# A minibinder against a LuxR-type helix-turn-helix protein

The target is an HTH luxR-type domain-containing protein from Epilithonimonas, and the sequence shown may be just one domain of it. HTH stands for helix-turn-helix, a common DNA-binding motif.

Target sequence: MIFVLKKIRYTEFKINEVMQDVVLSQDVLSVDSYEEIISLARDNSSEFLFRFKEYYPSFIDKLLEIEPKLKTSELTFCAYLKLNFSTKDIATYTFVTPKAVQNRKNRIRKKLSIDSNIDIYVWFNNIK

The site spans the target's early helices and adjoining loops, from Lys7 to Arg42, along with a stretch around Asn84 and a later helix bearing Tyr121. The binder is a helical protein of 84 residues.

Starting design: SEEEKERIKRVATEATRGVTSPSEIGRRIIRAVRSTGLSKEAILDGASVIANVLLAAAASPGSRFESEEAVFEQLRLVVRALVQ

Predicted complex (target, then binder):
Amino acid sequence: MIFVLKKIRYTEFKINEVMQDVVLSQDVLSVDSYEEIISLARDNSSEFLFRFKEYYPSFIDKLLEIEPKLKTSELTFCAYLKLNFSTKDIATYTFVTPKAVQNRKNRIRKKLSIDSNIDIYVWFNNIK
Amino acid sequence: SEEEKERIKRVATEATRGVTSPSEIGRRIIRAVRSTGLSKEAILDGASVIANVLLAAAASPGSRFESEEAVFEQLRLVVRALVQ
């Protein structure tokens, strides 16, 4: 009983936190734009990063403020993480092993100085 | 309204049955909820319903969600897309 009630409360807290962020957000992302960018990511398209920058115009700029030496391939990888692609998804769509993707996650954490106790997907969402 | 929340639940649940990838789940929820024609206010009011659909999907066998935090990040992406 107590564990179930604690879980319900935590879930409600997290939902409210997300809703506050969405209401305060000024990002412009239509349903059609989201469909397109997800499709380009799944296709491992060379146009993915270019179109991603159109939908997330400040994200790339802010990453380069943190680490100016990020390569195009590393920026592309960060874009997959921003879109909440799992390790297995990225591995599937980019034709590598899940282990290779996890190694890339570890390397990007180090390059961006992401605290080890912060969820990497949360970290990328907090870049505004 | 409760009728609108139930509509959201039905279309989101059906659209995501058997789907394991978080980004594909998100895309399908967006498409399904858009097809209802519901207002942005109704969609915001139904955000908890969408969250519970995502949590159920994450609990399903074969789920590719890597953490509970990833579920809430998927909720963020979905709701932002629907209300823009």
């Amino acid at each position: 009983m107590i564990f179930v009630l604690k879980k319900i409360r935590y879930t409600e807290f997290k939902i409210n936190e997300v809703m506050q962020d969405v209401v305060l957000s000024q990002d412009v992302l239509s349903v059609d734009s989201y469909e397109e960018i997800i499709s380009l990511a799944r296709d491992n398209s060379s146009e993915f990063l270019f179109r991603f920058k159109e939908y997330y115009p400040s994200f790339i700029d802010k990453l380069l403020e943190i680490e100016p030496k990020l390569k195009t391939s590393e920026l592309t990888f960060c874009a997959y993480l921003k879109l909440n692609f799992s390790t297995k998804d990225i591995a599937t769509y980019t034709f590598v092993t899940p282990k290779a993707v996890q190694n890339r996650k570890n390397r990007i954490r180090k390059k961006l100085s992401i605290d080890s106790n912060i969820d990497i997907y949360v970290w990328f969402n907090n870049i505004k | 309204s409760e009728e609108e929340k139930e509509r959201i639940k039905r279309v989101a649940t059906e659209a995501t049955r058997g789907v394991t990838s978080p980004s594909e789940i998100g895309r399908r929820i967006i498409r399904a909820v858009r097809s209802t024609g519901l207002s942005k206010e109704a969609i915001l009011d139904g955000a908890s319903v969408i969250a519970n659909v995502l949590l159920a999907a994450a609990a399903s066998p074969g789920s590719r969600f890597e953490s509970e935090e990833a579920v809430f990040e998927q909720l963020r992406l979905v709701v932002r897309a629907l209300v823009q």

Every structure and outcome here is a model's prediction, with no experiment behind it. A script chooses the edits, all in the binder, and each mutant is compared with the working design, the best one so far.

## The approaches to helices 4 and 2

Q: What does R64Q/E69R do in helix 4 and the loop before it?

A: The mutant is less likely to bind, by the model, and is dropped. Binder Gln64 loses arginine's salt bridge to target Asp89. Binder Arg69 gives up a hydrogen bond to target Tyr10 and a salt bridge to Lys14, pairing with Asp119 instead. The new pairing may not repay those losses, though the two edits cannot be separated.

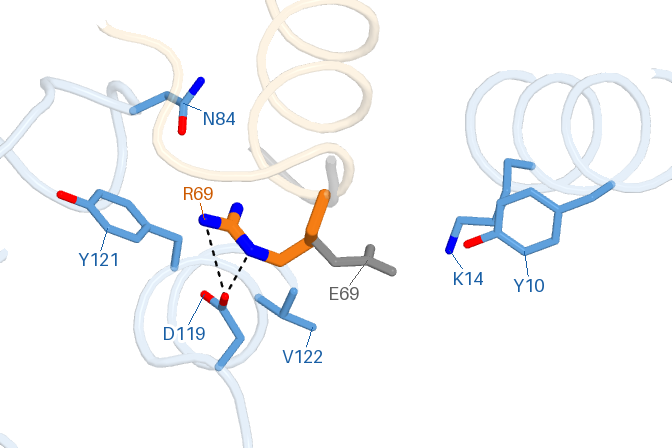
E69R near target Tyr10, Lys14 and Asp119, with the old side chain gray, the new one orange and target residues blue. The close-ups each come from a single predicted structure, whose polar contacts are dashed; the text goes by what most predictions agree on, which may be fewer bonds.

Q: How does S23V fare near the start of helix 2?

A: The model rates it more likely to bind, and it becomes the working design. The binder's serine rests against target Phe85, while valine reaches Ile38 as well. A branched, nonpolar side chain probably fits better between these two greasy neighbors.

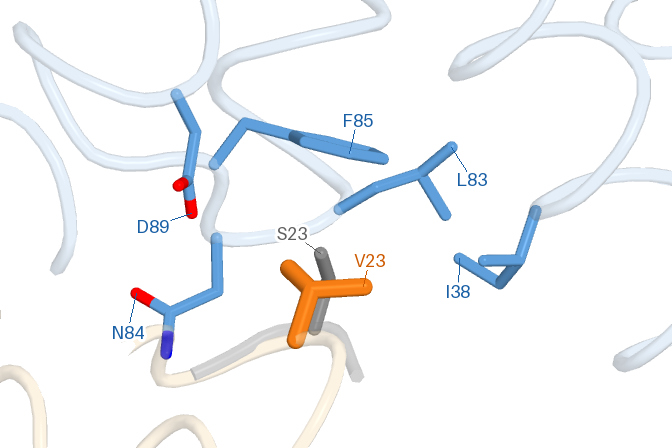
S23V beside target Ile38 and Phe85.

## Along helices 2 and 4

Q: What about L77M/Q84E, in helix 4 and at the binder's tail?

A: Predicted binding is about as likely as before, so the working design stays. Binder Met77 keeps leucine's contact with target Leu83 and adds Asn84. Binder Glu84 holds target Ser30 but lets go of Leu29, and binder Arg80 loses its salt bridge to target Asp27. Gains and losses may cancel.

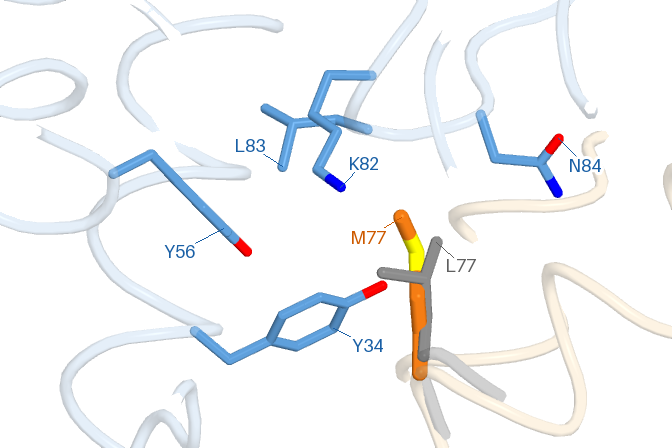
L77M near target Leu83 and Asn84.

Q: Does the conservative pair R34K/V83I change anything?

A: The model sees little difference, and neither edit is kept. Binder Lys34 still lies against target Val31 but lacks arginine's salt bridge to Asp32. Binder Ile83 sits against target Val22, which valine only grazes.

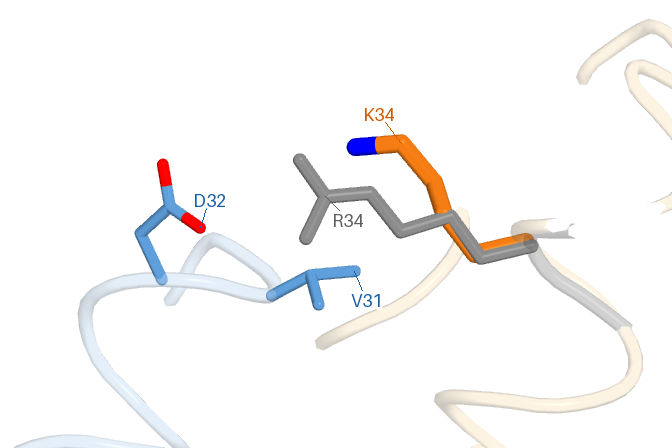
R34K beside target Val31 and Asp32.

Q: What happens with P22Y/E24Q at the start of helix 2?

A: This mutant is far less likely to bind, by the model, and is discarded. In the working design, binder Pro22 skims target Asn84, Ser86 and Asp89, while binder Glu24 forms a salt bridge with target Arg42. The model cannot place the mutant reliably, so its contacts are unknown. Crowding by tyrosine and loss of the charge pair are both plausible causes.

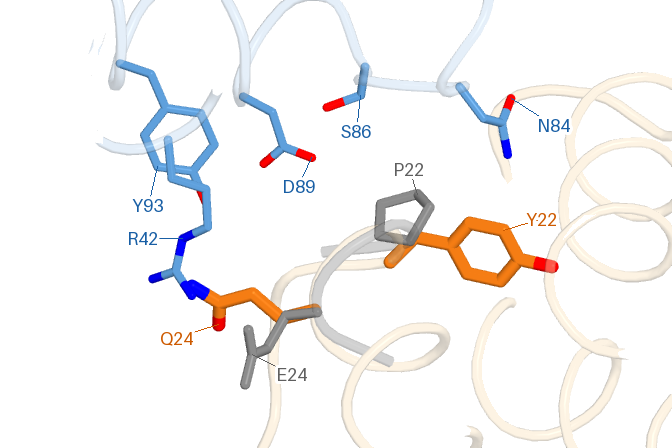
P22Y/E24Q laid onto the earlier design's pose, near target Arg42, Asn84, Ser86 and Asp89.

Q: And Q74K/V79N, within helix 4?

A: The predicted chance of binding falls sharply, and the pair is dropped. Binder Gln74 normally hydrogen-bonds to target Asn84, and binder Val79 nestles against target Met19 and Val22. Again no trustworthy pose emerges. Polar asparagine may suit that oily patch poorly, but the lysine could be equally responsible.

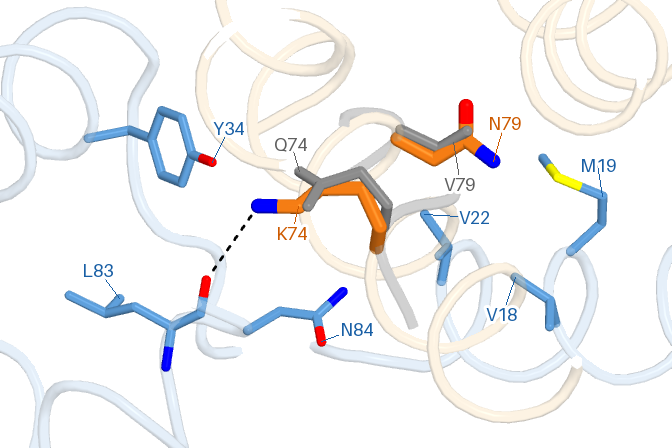
Q74K/V79N with target Met19, Val22 and Asn84.

## Around target Val31

Q: What does N52H/A81V do in helices 3 and 4?

A: By the model, it is more likely to bind, and both edits join the working design. Binder Val81 keeps alanine's contact with target Tyr34 and extends to Val31. Binder His52 brushes target Thr11 and Ile15, where asparagine has no lasting contact. Fuller nonpolar packing is a reasonable explanation, although neither edit is tested alone.

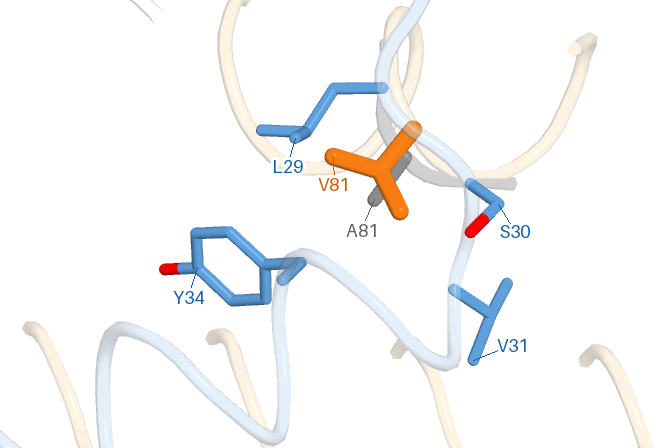
A81V beside target Val31 and Tyr34.

Q: How does R34Y fare in helix 2?

A: The predicted likelihood of binding hardly moves, so arginine stays. The binder's new tyrosine leans on target Val31, as arginine does, without the salt bridge to Asp32. Together with the earlier lysine, this suggests that the bridge is dispensable.

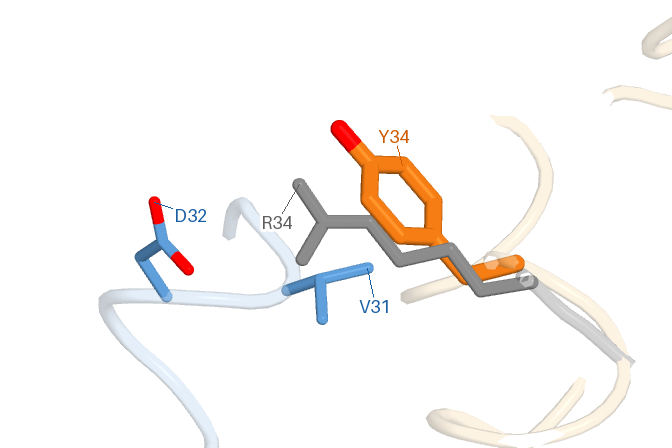
R34Y next to target Val31 and Asp32.

## The target's early helices and the binder's tail

Q: What follows from E66T/F72W, in helix 4 and its preceding loop?

A: The model finds it less likely to bind, and it is set aside. Binder Glu66 hydrogen-bonds to both the backbone and side chain of target Thr87 and forms a salt bridge with Lys105. Short, neutral threonine loses all of this and only grazes target Tyr121. Binder Trp72 touches target Thr11 as well as Lys14, apparently too little to compensate.

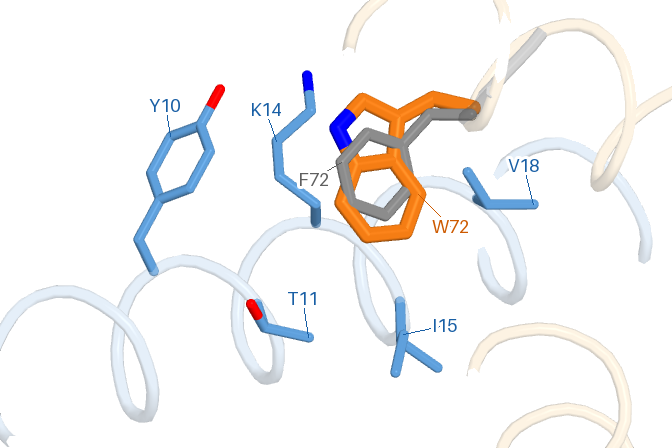
F72W near target Thr11 and Lys14.

Q: What about the two alanine edits A47Y/A70S?

A: Binding is about equally likely in the prediction, and neither is carried forward. Binder Tyr47 keeps target Met19, reaches Ile15 and hydrogen-bonds to Asn16. Binder Ser70 adds a side-chain hydrogen bond to target Asn84, while binder Val79 loses touch with target Met19. The contacts do not explain why these additions bring no gain.

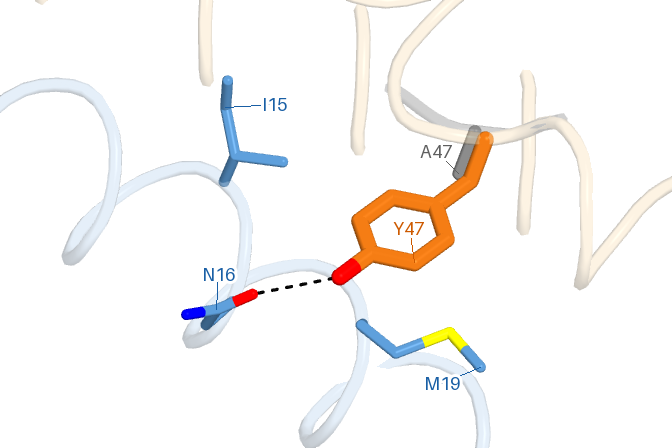
A47Y with target Ile15, Asn16 and Met19.

Q: How does the binder's far end take V81N/Q84V?

A: The mutant is much less likely to bind, according to the model, and is dropped. Binder Asn81 keeps target Tyr34 but loses Val31. Binder Gln84 runs along target Val28, Leu29 and Ser30 and hydrogen-bonds to the backbone of Asp27, whereas valine keeps only Val28. Either a polar group on a nonpolar patch or a shorter reach at the tail could be responsible.

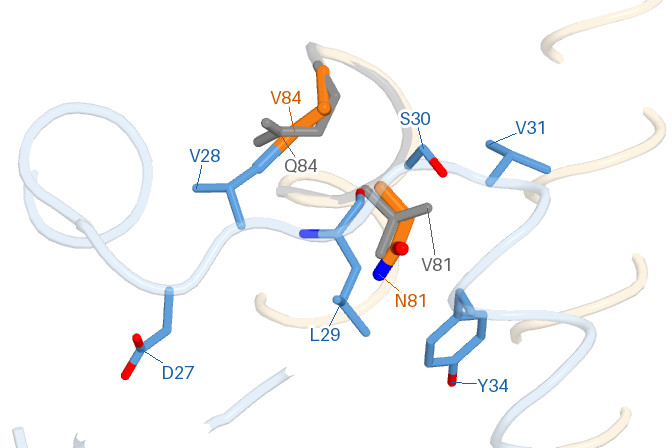
V81N/Q84V along the target stretch from Asp27 to Val31, with Tyr34.

Q: What does L75F/V79M do midway along helix 4?

A: It is more likely to bind, by the model, and becomes the working design. Binder Leu75 touches target Val18, while phenylalanine spreads across Ile15, Val18 and Met19. Binder Met79 retains valine's partners, target Met19 and Val22. Some contacts slip elsewhere, including binder Leu44 on target Met19, but broader coverage of this hydrophobic face probably outweighs them.

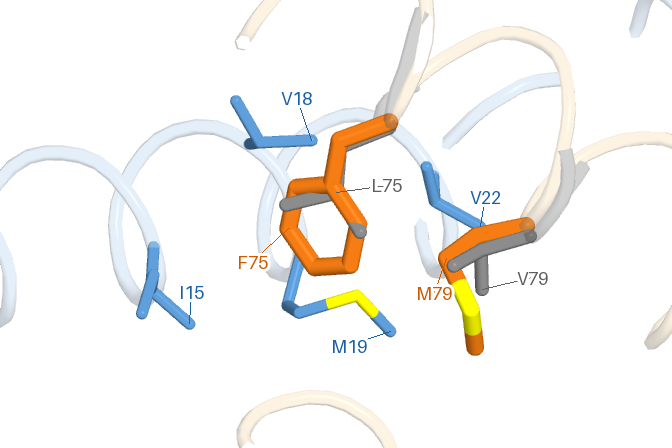
L75F/V79M against target Ile15, Val18, Met19 and Val22.

## Helix 4's ends and the loop before it

Q: What happens with A51L/E66K, in helix 3 and the loop after it?

A: The model judges it far less likely to bind, and both edits are dropped. Binder Leu51 meets target Ile15, just as alanine does. Binder Lys66 finds no stable partner, losing the bonds to target Thr87 and Lys105. Nearby, binder Arg64, Ser67 and Glu69 lose their contacts with target Lys88, Asp119 and Val122, respectively.

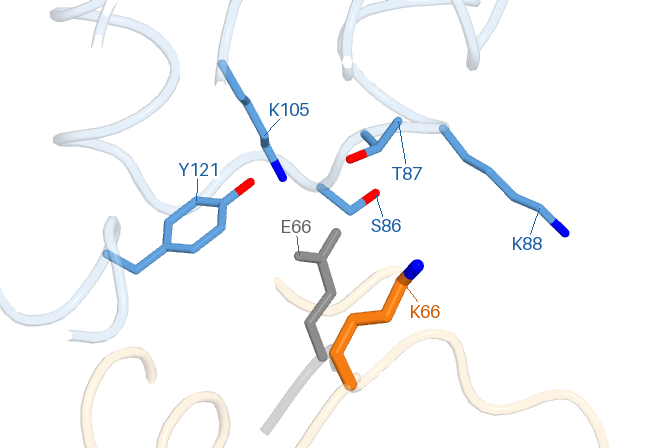
E66K near target Thr87, Lys88 and Lys105.

Q: Does E68P/V83I matter at the two ends of helix 4?

A: Its predicted chance of binding is essentially unchanged, and the working design stands. Binder Pro68 gives up a salt bridge to target Lys7, while binder Ile83 again settles against target Val22. Proline is often tolerated in a helix's first turn, and this bridge seems to matter little.

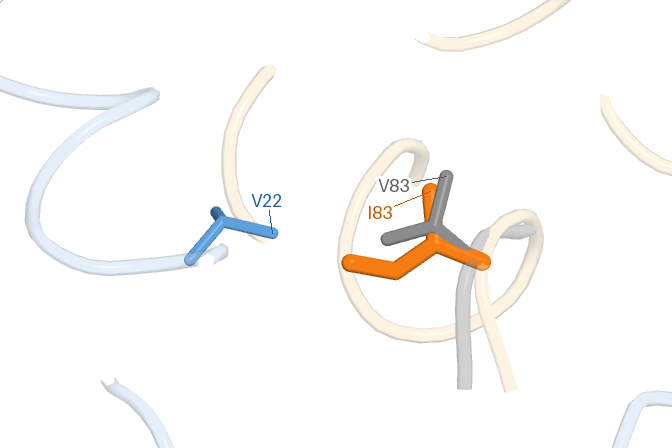
V83I beside target Val22.

Q: What does E66K do alone?

A: It is less likely to bind, by the model, so glutamate stays. The same contacts vanish at binder position 66 and its neighbors. Lysine cannot accept hydrogen bonds as glutamate does, and target Lys105 probably repels it. The drop is smaller than with A51L included, suggesting that leucine adds a cost its contacts do not reveal.

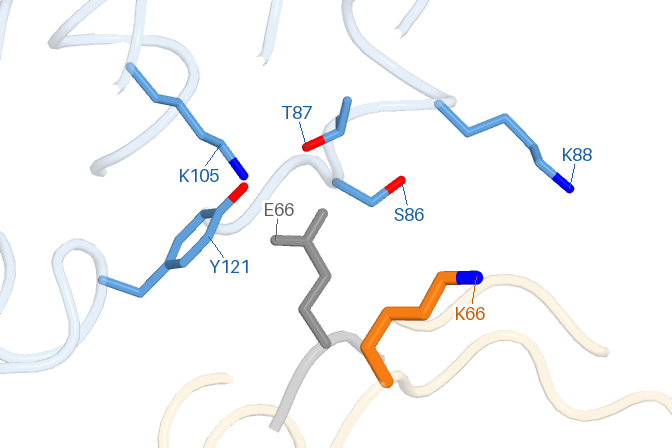
E66K with target Ser86, Thr87, Lys105 and Tyr121.

## Helix 2 and its partners across the site

Q: What comes of revisiting two positions with V23D/M79I?

A: The model leaves it about as likely to bind, and it is not adopted. Binder Asp23 keeps target Phe85 and trades Ile38 for a salt bridge with Arg42, though it sits near the like-charged Asp89. Binder Ile79 holds target Met19 and Val22, as methionine does. Position 23 apparently can profit from either packing or a charge pair.

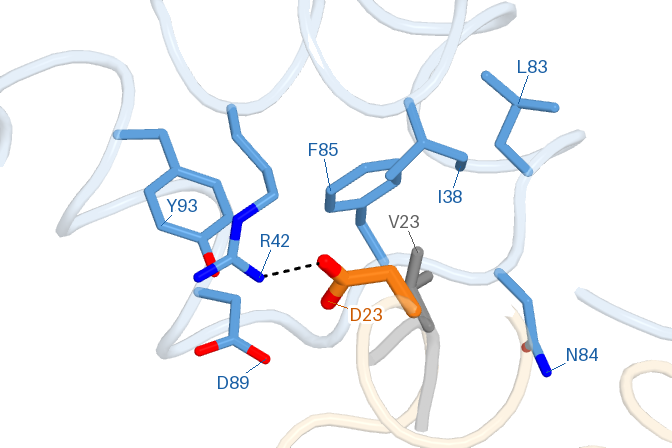
V23D among target Ile38, Arg42, Phe85 and Asp89.

Q: How do the small edits S21T/A47G fare, before helix 2 and in helix 3?

A: Binding becomes far less likely in the model, and the pair is discarded. Binder Thr21 touches target Asp89 without serine's hydrogen bond. Binder Gly47 scarcely reaches target Met19, and glycine also tends to destabilize helices. Either could contribute to the fall.

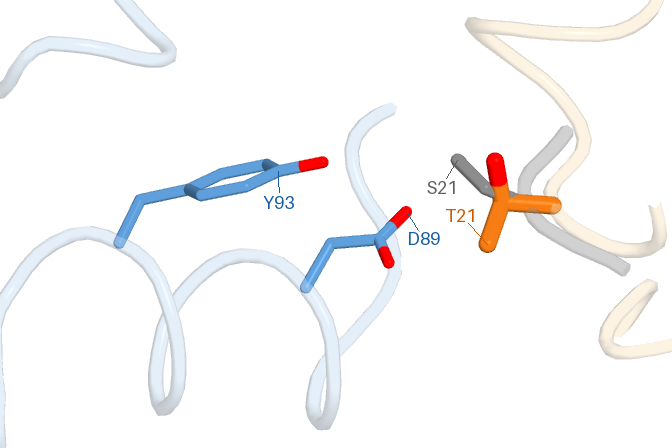
S21T near target Asp89 and Tyr93.

Q: What about E69D/Q84H, in helix 4 and at the tail?

A: The model favors it as more likely to bind, and both edits are carried forward. By now binder Glu69 lies against target Val122 and the like-charged Asp119, and aspartate does the same. Binder His84 covers target Val28, Leu29 and Ser30, where glutamine has come to touch only Val28. Binder Glu73 also takes over from Ala70 in making a backbone hydrogen bond to target Asn84. The tail's wider contact may help, but neither edit is isolated.

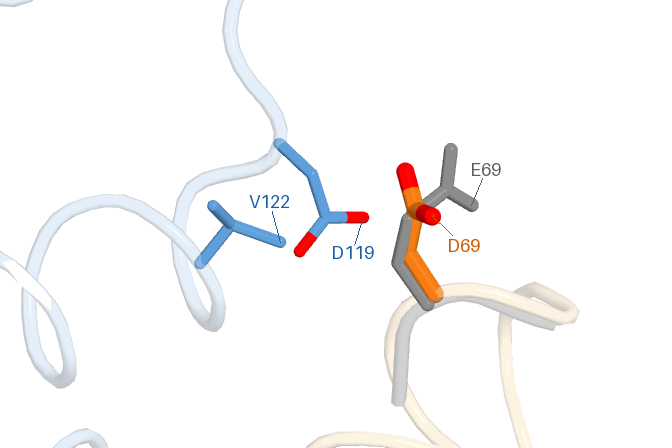
E69D beside target Asp119 and Val122.

Q: What does I30R do in the middle of helix 2?

A: By the model, it is much less likely to bind, and isoleucine stays. Binder Arg30 gains a salt bridge to target Glu35 and keeps Tyr34, but loses Val31. Binder Arg27 and Leu77 also come away from target Tyr34. A long, charged side chain seems to disrupt this nonpolar cluster more than the bridge can repay.

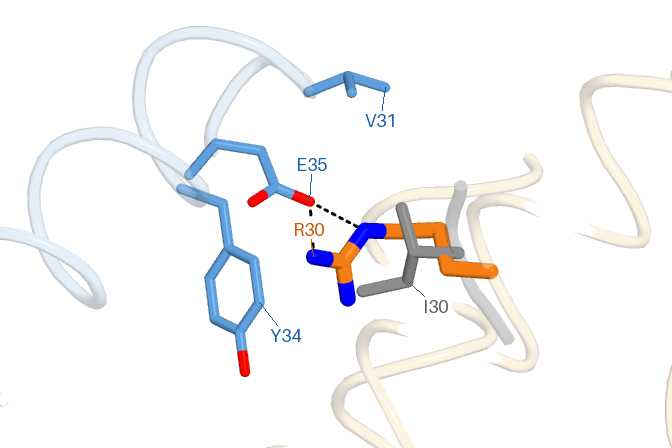
I30R with target Val31, Tyr34 and Glu35.

## The whole interface

The best design carries S23V/N52H/E69D/L75F/V79M/A81V/Q84H. The model finds it far more likely to bind than the starting design and is confident in its interface.

Final design: SEEEKERIKRVATEATRGVTSPVEIGRRIIRAVRSTGLSKEAILDGASVIAHVLLAAAASPGSRFESEDAVFEQFRLVMRVLVH

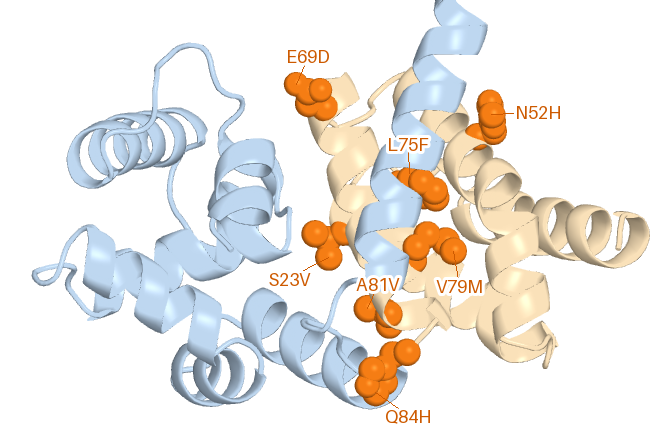
The final complex, with the target pale blue, the binder pale orange and the side chains that differ from the start shown as orange spheres.

The predictions favor nonpolar side chains on two target patches. Binder Phe75 and Met79 cover the face formed by target Ile15, Val18, Met19 and Val22, and valine or isoleucine also appears workable at 79. Binder Ile30, Leu77 and Val81 gather around target Val31 and Tyr34. Toward the edges, binder Val23 suits target Ile38 and Phe85, with aspartate a possible alternative, and binder His84 lies along the target's Val28 to Ser30 loop.

Among polar contacts, the clearest preference is for binder Glu66, which engages target Thr87 and Lys105. With less certainty, since they change only in pairs, the predictions favor keeping binder Ser21 and Arg64 for target Asp89, Glu24 for target Arg42, and Gln74 for target Asn84. Binder positions 34, 68 and 83 look more forgiving.

The model disfavors arginine at binder position 30 and lysine at 66. Paired edits also argue for caution with asparagine at 79 or 81, tyrosine at 22, glycine at 47, leucine at 51, arginine at 69 and valine at 84. Overall, the predictions favor filling the nonpolar patches while preserving the polar contacts around them.